# Designing a minibinder against FabG

The target is 3-oxoacyl-[acyl-carrier-protein] reductase FabG from Gammaproteobacteria.

Target sequence: MVSQFRISCIAYAFSKAALIGLTRVAALELGAYGITVNAIGPGPIETELFKQANPKDAPETEQILKNVPVQRFGQPEDIAHACDFFLSEKSGFITGQILYVCGGMTVGLNPI

Starting binder: EVYFKRLIKERISKIDEYAIIIIIRDKNGDRLALIIDPDGDGYAFIDKKNRDKLSPSARKFSPDDKLEVYITDDGGIVIAEVDEDDD

A model of the two together, with the target as the first chain:
């Protein structure tokens, strides 16, 4: 086994910017091996925790939704679909990319 | 292999806000997903498509754990736990 790249992603209080930077560096270093490295930044996804913190009828929940151009919250399947896209063998020319799966929220706000 | 997407979806349904997901794929079809919560907890999911028909595995880690991703001579992906004994 030959190690050409290390990810030490768990011992850090990394910001999202650091993880995005790691994604780009890894993509550059591993591309020659036919390896792609990409990242997904989810927007507001209706997870179990999200629904507990943001009841559907609450005013705060409606305010979040106003910042989402497609006018719905995402579902876990929306994120899984994006993962599947990057993992497809047809996606071998796509590397070093950060995709915000957010219903357009980041277009009207600062990138997260 | 069909279960890899389902396992990722199940973990995503339980994430905190602002998690980030790192997706790694090699030319042999091996796949790795790292899902990292804002507090540094996370899961690593590996699918070794070309390796003994092993099921996808999930590996929980914490901020104190160190995981290394190695690239083998044949271009495969290996995740290994690293001991911190030489620093």
């Amino acid at each position: 086994m030959v190690s050409q790249f290390r990810i030490s992603c768990i011992a850090y209080a990394f910001s999202k910017a650091a993880l995005i930077g790691l994604t780009r560096v890894a993509a550059l270093e591993l591309g020659a091996y036919g390896i792609t490295v990409n990242a997904i930044g989810p927007g507001p996804i209706e997870t179990e925790l999200f629904k507990q913190a943001n009841p559907k009828d609450a005013p705060e929940t409606e305010q979040i939704l106003k910042n989402v151009p497609v006018q719905r919250f995402g579902q876990p399947e929306d994120i899984a679909h994006a993962c599947d896209f990057f993992l497809s063998e047809k996606s071998g020319f796509i590397t070093g990319q950060i995709l915000y799966v957010c219903g357009g929220m980041t277009v009207g706000l600062n990138p997260i | 292999e069909v279960y890899f997407k389902r396992l990722i979806k199940e973990r995503i349904s339980k994430i905190d806000e602002y998690a980030i997901i790192i997706i790694i794929r090699d030319k042999n079809g091996d796949r790795l997903a790292l899902i990292i919560d804002p507090d540094g907890d996370g899961y690593a999911f590996i699918d070794k498509k070309n390796r003994d028909k092993l099921s996808p595995s999930a590996r929980k880690f914490s901020p104190d754990d160190k995981l290394e991703v190695y690239i083998t001579d044949d271009g495969g992906i290996v995740i290994a736990e690293v001991d911190e004994d030489d620093d």

All structures and binding outcomes here are computed predictions, not measurements.

## 1. K5Y+D65F+I71V+T72I

True or false: K5Y+D65F+I71V+T72I strengthens binding over its parent, the starting design.

Prediction: false; binding weakens. On the binder's first helix, Tyr5 keeps lysine's contact with target Ala80 and adds His81. On its fifth strand, however, Val71 loses isoleucine's packing against target Leu30 and Ile35. The binder shifts and sheds contacts with target Arg6, Ile7 and Cys9. No single change can be blamed.

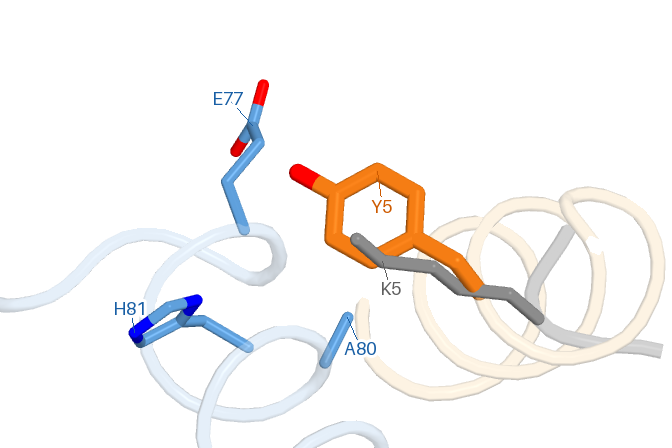
K5Y beside target Glu77, Ala80 and His81, with the old side chain gray, the new one orange and target residues blue. Dashes in these pictures mark polar contacts in a single prediction; some don't hold up in repeat predictions, and the text doesn't count them.

## 2. A19G+I21Q+I23A+R25E

With A19G+I21Q+I23A+R25E, would you call the mutant a stronger or weaker binder?

Prediction: far weaker, with no reliable placement on the target. In the parent's first strand, Ile23 rests against target Cys83, Phe86 and Leu87, and Arg25 against Leu87, Ser88 and Glu89. Alanine probably underfills that nonpolar patch, while glutamate brings like charges together.

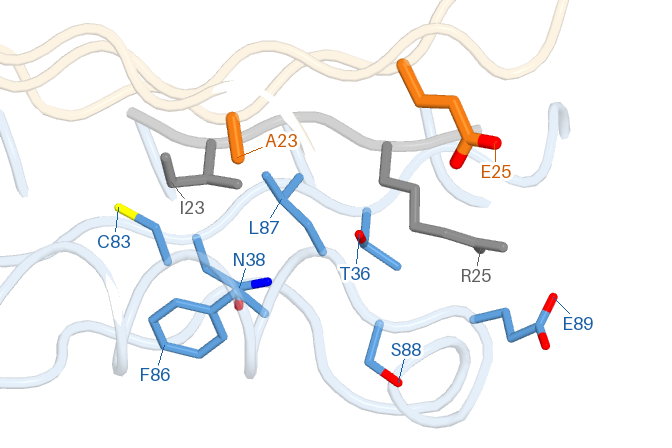
R25E and I23A near target Cys83, Phe86, Leu87 and Glu89.

## 3. E1S+I23P+I24L+V78E

Suppose E1S+I23P+I24L+V78E were present. Would this be a poorer binder?

Prediction: no, a better one, and it becomes the parent. Proline often disrupts strands, yet binder Pro23 keeps the backbone hydrogen bond to target Asn38, presumably through its carbonyl. It trades packing on target Cys83 for Asn38 and Ile40. Binder Leu24 still meets target Val37, and binder Ile21 gains target Pro42 and Ile79. The other two changed residues make no lasting contact, so a better-seated strand is a plausible explanation.

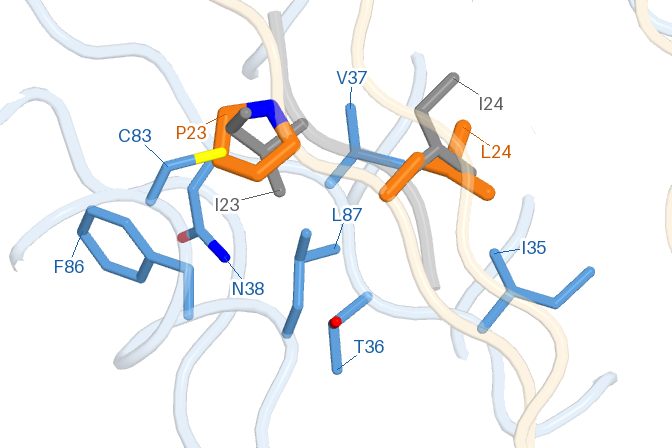
I23P and I24L near target Val37, Asn38, Phe86 and Leu87.

## 4. K14Q+R25Q

You are considering ordering K14Q+R25Q. Does it bind better or worse than the parent?

Prediction: worse; binding drops. Binder Gln25 keeps the backbone bond to target Thr36 and the packing on Leu87, but no longer lies against Ser88 and Glu89. Arginine's length and positive charge probably suit this acidic loop better. Binder position 14 only grazes the target either way.

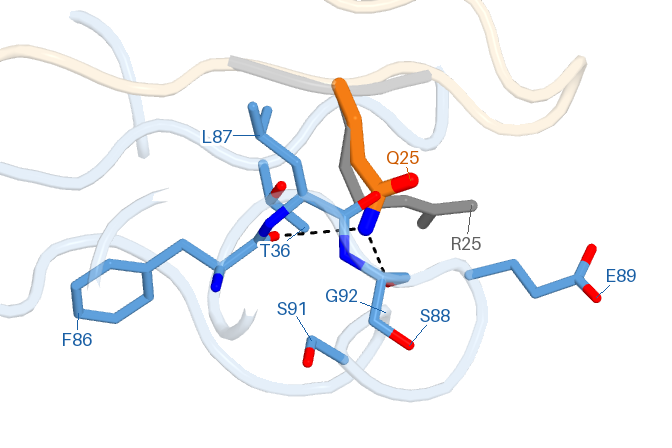
R25Q near target Thr36, Leu87, Ser88 and Glu89.

## 5. K9Q+I21L

True or false: K9Q+I21L strengthens binding.

Prediction: false; binding gets weaker. Binder Gln9 still covers target Pro76, Glu77 and Ala80, but a neutral amide cannot make lysine's salt bridge to Glu77. Binder Leu21 keeps its backbone bond to target Ile40 while losing the packing against it. Either loss could matter.

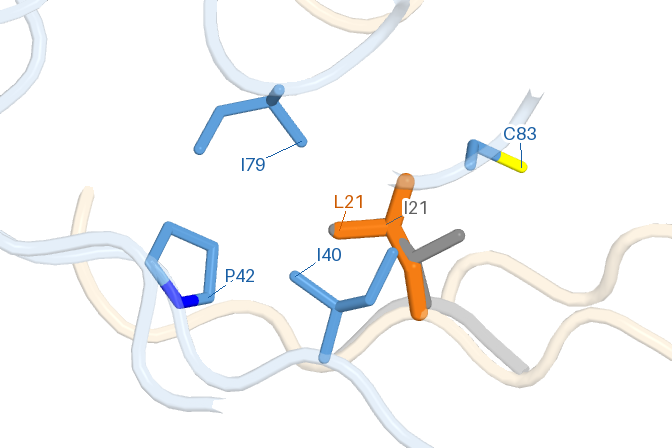
I21L among target Ile40, Pro42, Ile79 and Cys83.

## 6. I8T+I12V

Would I8T+I12V give a stronger or weaker binder?

Prediction: much weaker, with no dependable bound arrangement. The parent's helix sets Ile8 against target Cys83, and Ile12 against target Pro76, Ile79 and Ala80. Smaller side chains, one of them polar, probably cover this hydrophobic surface poorly, and both are less favorable in helices.

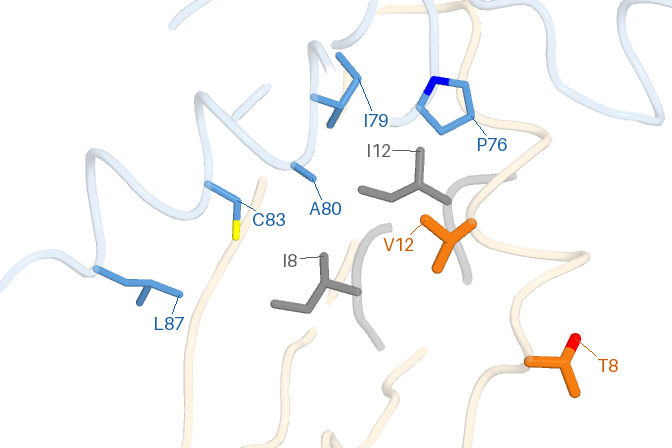
I12V and I8T, overlaid on the parent's pose, near target Pro76, Ile79, Ala80 and Cys83.

## 7. F4R+K5P

Suppose the binder carried F4R+K5P. Would it become a poorer one?

Prediction: yes, far poorer, and its position becomes uncertain. In the parent, Phe4 touches target Leu87, and Lys5 touches target Ala80 and Asp84. Arginine puts a charge at a nonpolar contact, and proline, lacking a backbone NH, may distort the helix.

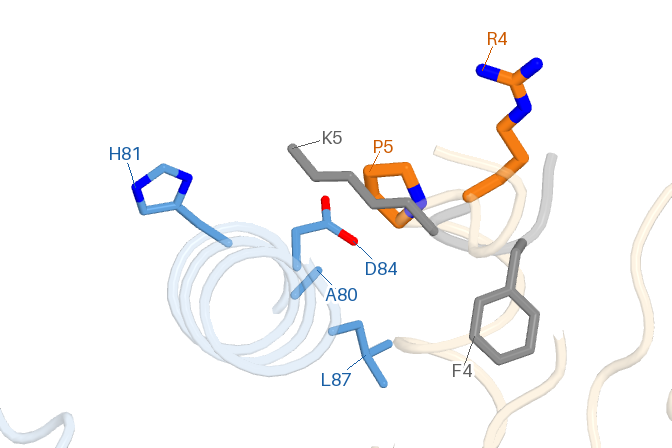
K5P and F4R near target Ala80, Asp84 and Leu87.

## 8. K5L+S13W+D16L+I36G

Before ordering K5L+S13W+D16L+I36G, would you expect better or worse binding?

Prediction: far worse; no convincing complex emerges. The parent's Ser13 sits against target Pro76 and bonds to the backbone of Glu48, where tryptophan may not fit. Glycine at binder position 36 removes a second-strand side chain that touches target Tyr12 and Leu19, and may also loosen the fold.

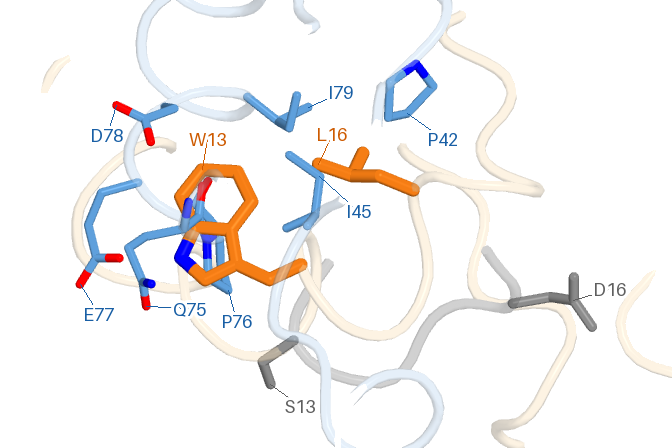
S13W and D16L, overlaid on the parent's pose, near target Pro42, Ile45 and Pro76.

## 9. E17A+K27L

True or false: E17A+K27L improves binding.

Prediction: false; binding falls sharply, and the mutant cannot be placed with confidence. Both changes lie in binder loops. The parent's Glu17 only brushes target Pro42, and its Lys27 bonds to target Gly34 through the backbone. These contacts do not explain so large a drop.

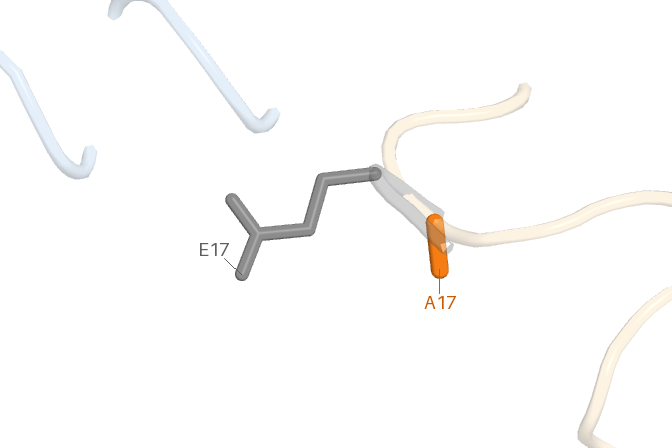
E17A, overlaid on the parent's pose, with no target residue close enough to draw.

## 10. K5Y+P23F+D65K+V82Y

If K5Y+P23F+D65K+V82Y were made, would binding be stronger or weaker?

Prediction: far weaker, with no settled binding mode. The parent's Pro23 nestles among target Asn38, Ile40, Phe86 and Leu87. A phenyl ring might pry the paired strands apart there, although three accompanying changes prevent a firm assignment.

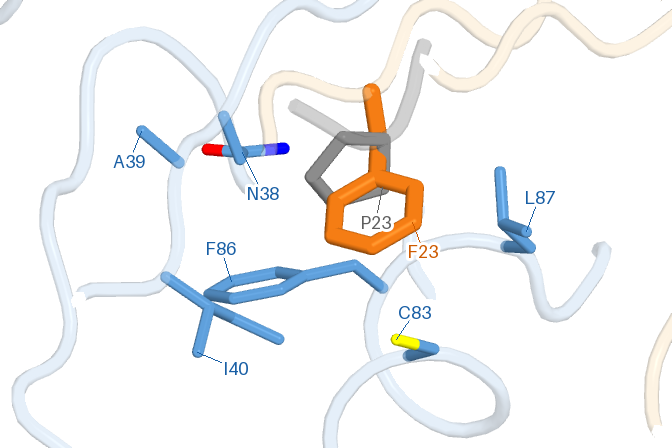
P23F among target Asn38, Ile40, Phe86 and Leu87.

## 11. S13T+L32A

Suppose S13T+L32A were present. Would binding suffer?

Prediction: yes, greatly. Binder Thr13 retains serine's contacts with target Glu48 and Pro76, and binder position 32 still skims target Leu87. Elsewhere, binder Lys9 and Ile12 lose target Ala80, while binder Lys66 gains target Ile10. The helix may sit less snugly, but the contacts explain the drop only partly.

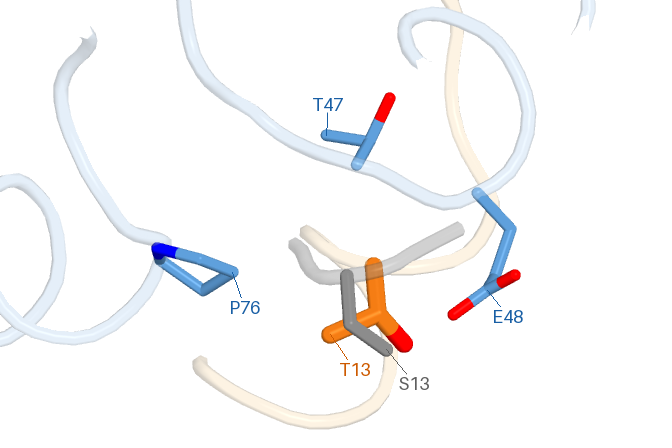
S13T near target Thr47, Glu48 and Pro76.

## 12. I71V+D73E

If you ordered I71V+D73E, should you expect it to bind better or worse than the parent?

Prediction: better, and both changes carry forward. Binder Val71 keeps the backbone bond to target Ser3 and the packing on Tyr33 and Ile35, exchanging contact with Leu30 for Ser3. In the adjoining binder loop, Glu73 holds target Met1 but loses a hydrogen bond to Val2. The gain has no obvious source in these contacts. I71V also appears in mutant 1, so the accompanying changes seem to matter.

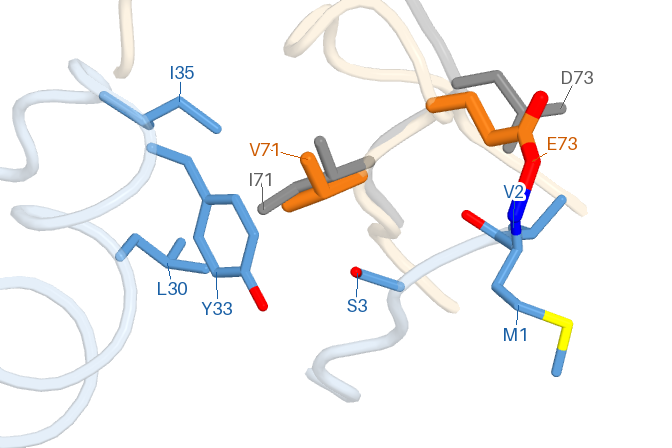
I71V and D73E near target Met1, Ser3, Tyr33 and Ile35.

## 13. E17L+L24T

True or false: E17L+L24T tightens binding.

Prediction: false; binding is far weaker, with no trustworthy pose. The parent's Leu24 leans on target Val37, a hydrophobic contact that small, polar threonine probably serves poorly. Binder Glu17 only skirts target Pro42, Gly43 and Phe50, yet its replacement again accompanies a large drop.

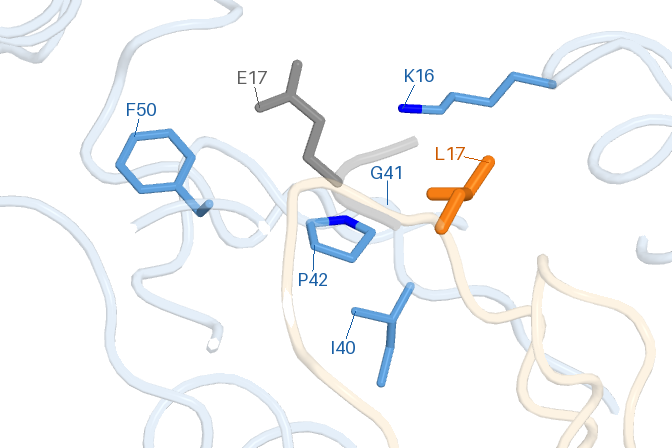
E17L, overlaid on the parent's pose, near target Lys16, Pro42 and Phe50.

## 14. K9A+Y70K

Would you call K9A+Y70K a stronger or weaker binder?

Prediction: weaker. Binder Ala9 loses the salt bridge to target Glu77 and the contact with Ala80. Binder Lys70 keeps tyrosine's contact with target Gln4 but not Val2. New contacts elsewhere apparently do not compensate. As in mutant 5, the missing salt bridge is a likely contributor.

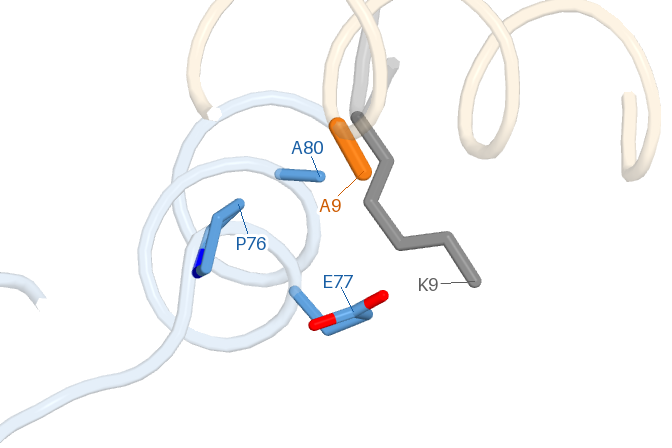
K9A opposite target Pro76, Glu77 and Ala80.

## 15. I22V+K49E+E68A+E73Q

Suppose I22V+K49E+E68A+E73Q were introduced. Would this be a poorer binder?

Prediction: yes, a poorer one. Two salt bridges disappear: binder Lys49 to target Glu89, and binder Glu68 to target Arg6. Binder Gln73 also lets go of target Met1. Lost charge pairing is a reasonable explanation, though no change is tested alone.

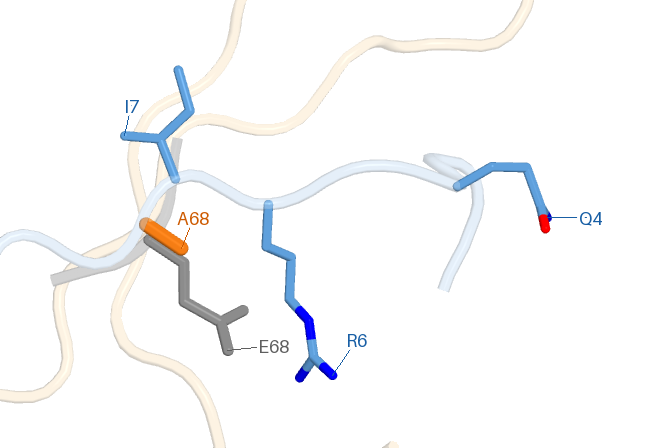
E68A near target Gln4, Arg6 and Ile7.

## 16. K9D+E17V

You could order K9D+E17V. Does it bind better or worse than the parent?

Prediction: far worse, leaving the complex poorly defined. Binder Asp9 would face target Glu77, probably turning attraction into repulsion. The drop exceeds those with glutamine or alanine there, but this mutant also loses binder Glu17, as mutants 9 and 13 do.

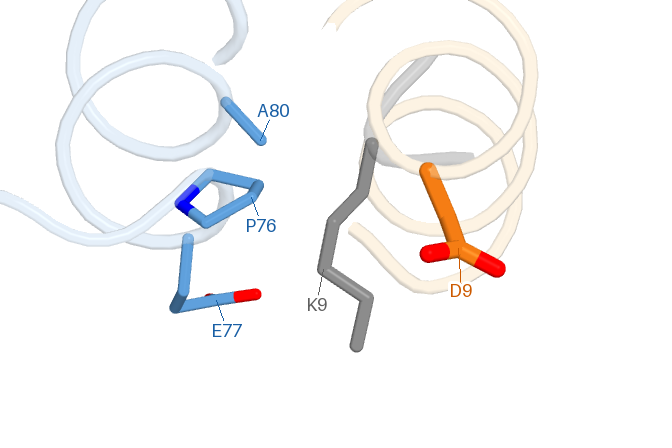
K9D, overlaid on the parent's pose, opposite target Pro76, Glu77 and Ala80.

## 17. E10K+D26N+R51G+I77F

True or false: E10K+D26N+R51G+I77F strengthens binding.

Prediction: false; binding is essentially unchanged, and the parent stays. Binder positions 10 and 51 make no consistent target contact, which may explain why their charges can change. On the binder's sixth strand, Phe77 meets target Ile35 as isoleucine does, while binder Asn26 eases away from it.

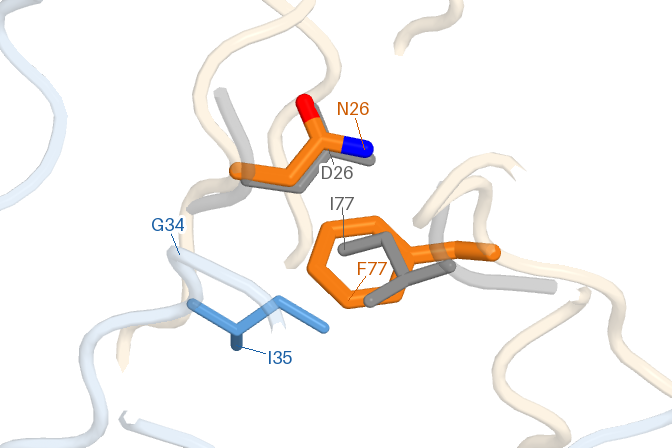
D26N and I77F beside target Gly34 and Ile35.

## 18. D26N+G42I

If D26N+G42I were made, would the binder be stronger or weaker?

Prediction: stronger, and this mutant becomes the parent. On the binder's third strand, Ile42 lightly touches target Ile7, which glycine does not. Binder Ile15 gains packing on target Pro42 and a hydrogen bond to Thr47, while binder residues 25 to 27 give up some contacts. Since D26N also occurs in the neutral mutant 17, G42I may help by steadying its strand, but it is never tested alone.

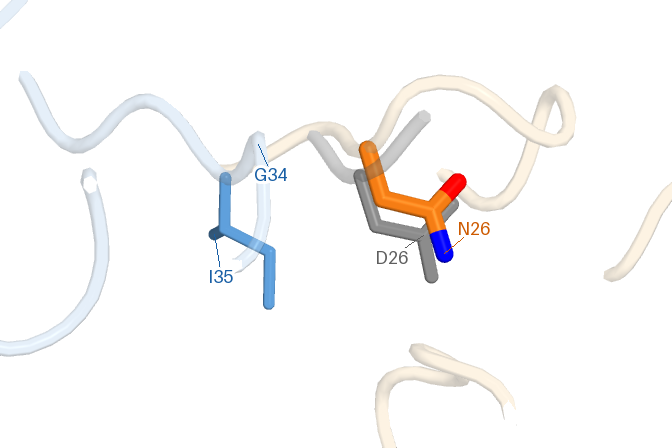
D26N beside target Gly34 and Ile35.

## 19. S13N+K14V+E68V+I77S

Suppose S13N+K14V+E68V+I77S were present. Would binding be poorer?

Prediction: yes, far poorer. Binder Asn13 adds a hydrogen bond to target Glu48, but binder Val68 forfeits the salt bridge to target Arg6 and the hydrogen bond to Gln4. Binder positions 77 and 71 both lose their packing on target Ile35. These polar and hydrophobic losses probably outweigh the gains.

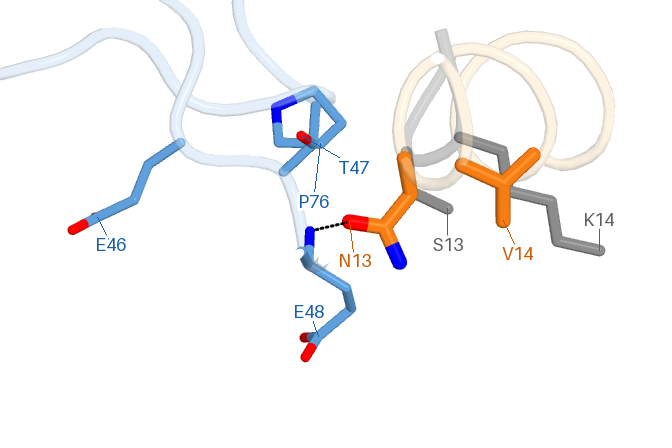
S13N and K14V near target Glu46, Thr47, Glu48 and Pro76.

## The best design and what FabG wants

Mutant 18 is the best design, predicted to bind far better than the start. It carries E1S+I23P+I24L+D26N+G42I+I71V+D73E+V78E.

Final sequence: SVYFKRLIKERISKIDEYAIIIPLRNKNGDRLALIIDPDGDIYAFIDKKNRDKLSPSARKFSPDDKLEVYVTEDGGIEIAEVDEDDD

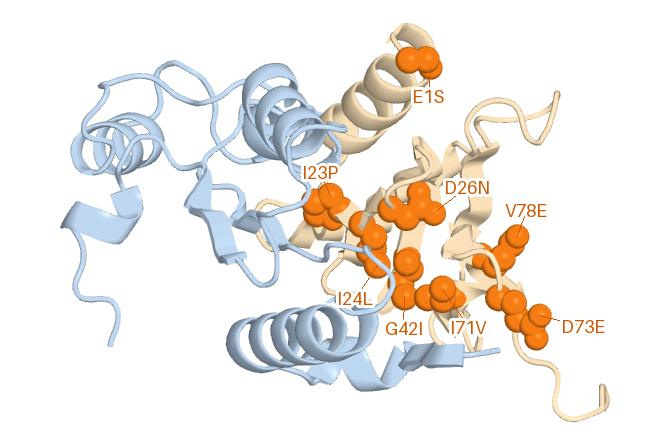
The final complex, with the target pale blue, the binder pale orange and side chains that differ from the start as orange spheres.

The predictions favor a binder that pairs backbones with two stretches of the target: binder residues 21, 23 and 25 with target Ile40, Asn38 and Thr36, and binder residues 67, 69 and 71 with target Ile7, Phe5 and Ser3. Side-chain preferences are inferences, because every mutant combines changes.

Nonpolar packing is favored from binder Ile8 and Ile12 onto the target helix spanning Pro76 to Leu87, from binder Ile21 and compact Pro23 around target Ile40 and Phe86, and from binder Leu24, Val71 and Ile77 around target Ile35. So are complementary charges: binder Lys9 opposite target Glu77, binder Lys49 opposite target Glu89, and binder Glu68 opposite target Arg6.

On the binder, the predictions also favor keeping small Ser13, long Arg25 and, for reasons the contacts leave unclear, Glu17. They argue against shrinking the helix's hydrophobic face, putting proline in that helix, crowding position 23, making positions 24 or 77 polar, and placing acids opposite the target's glutamates.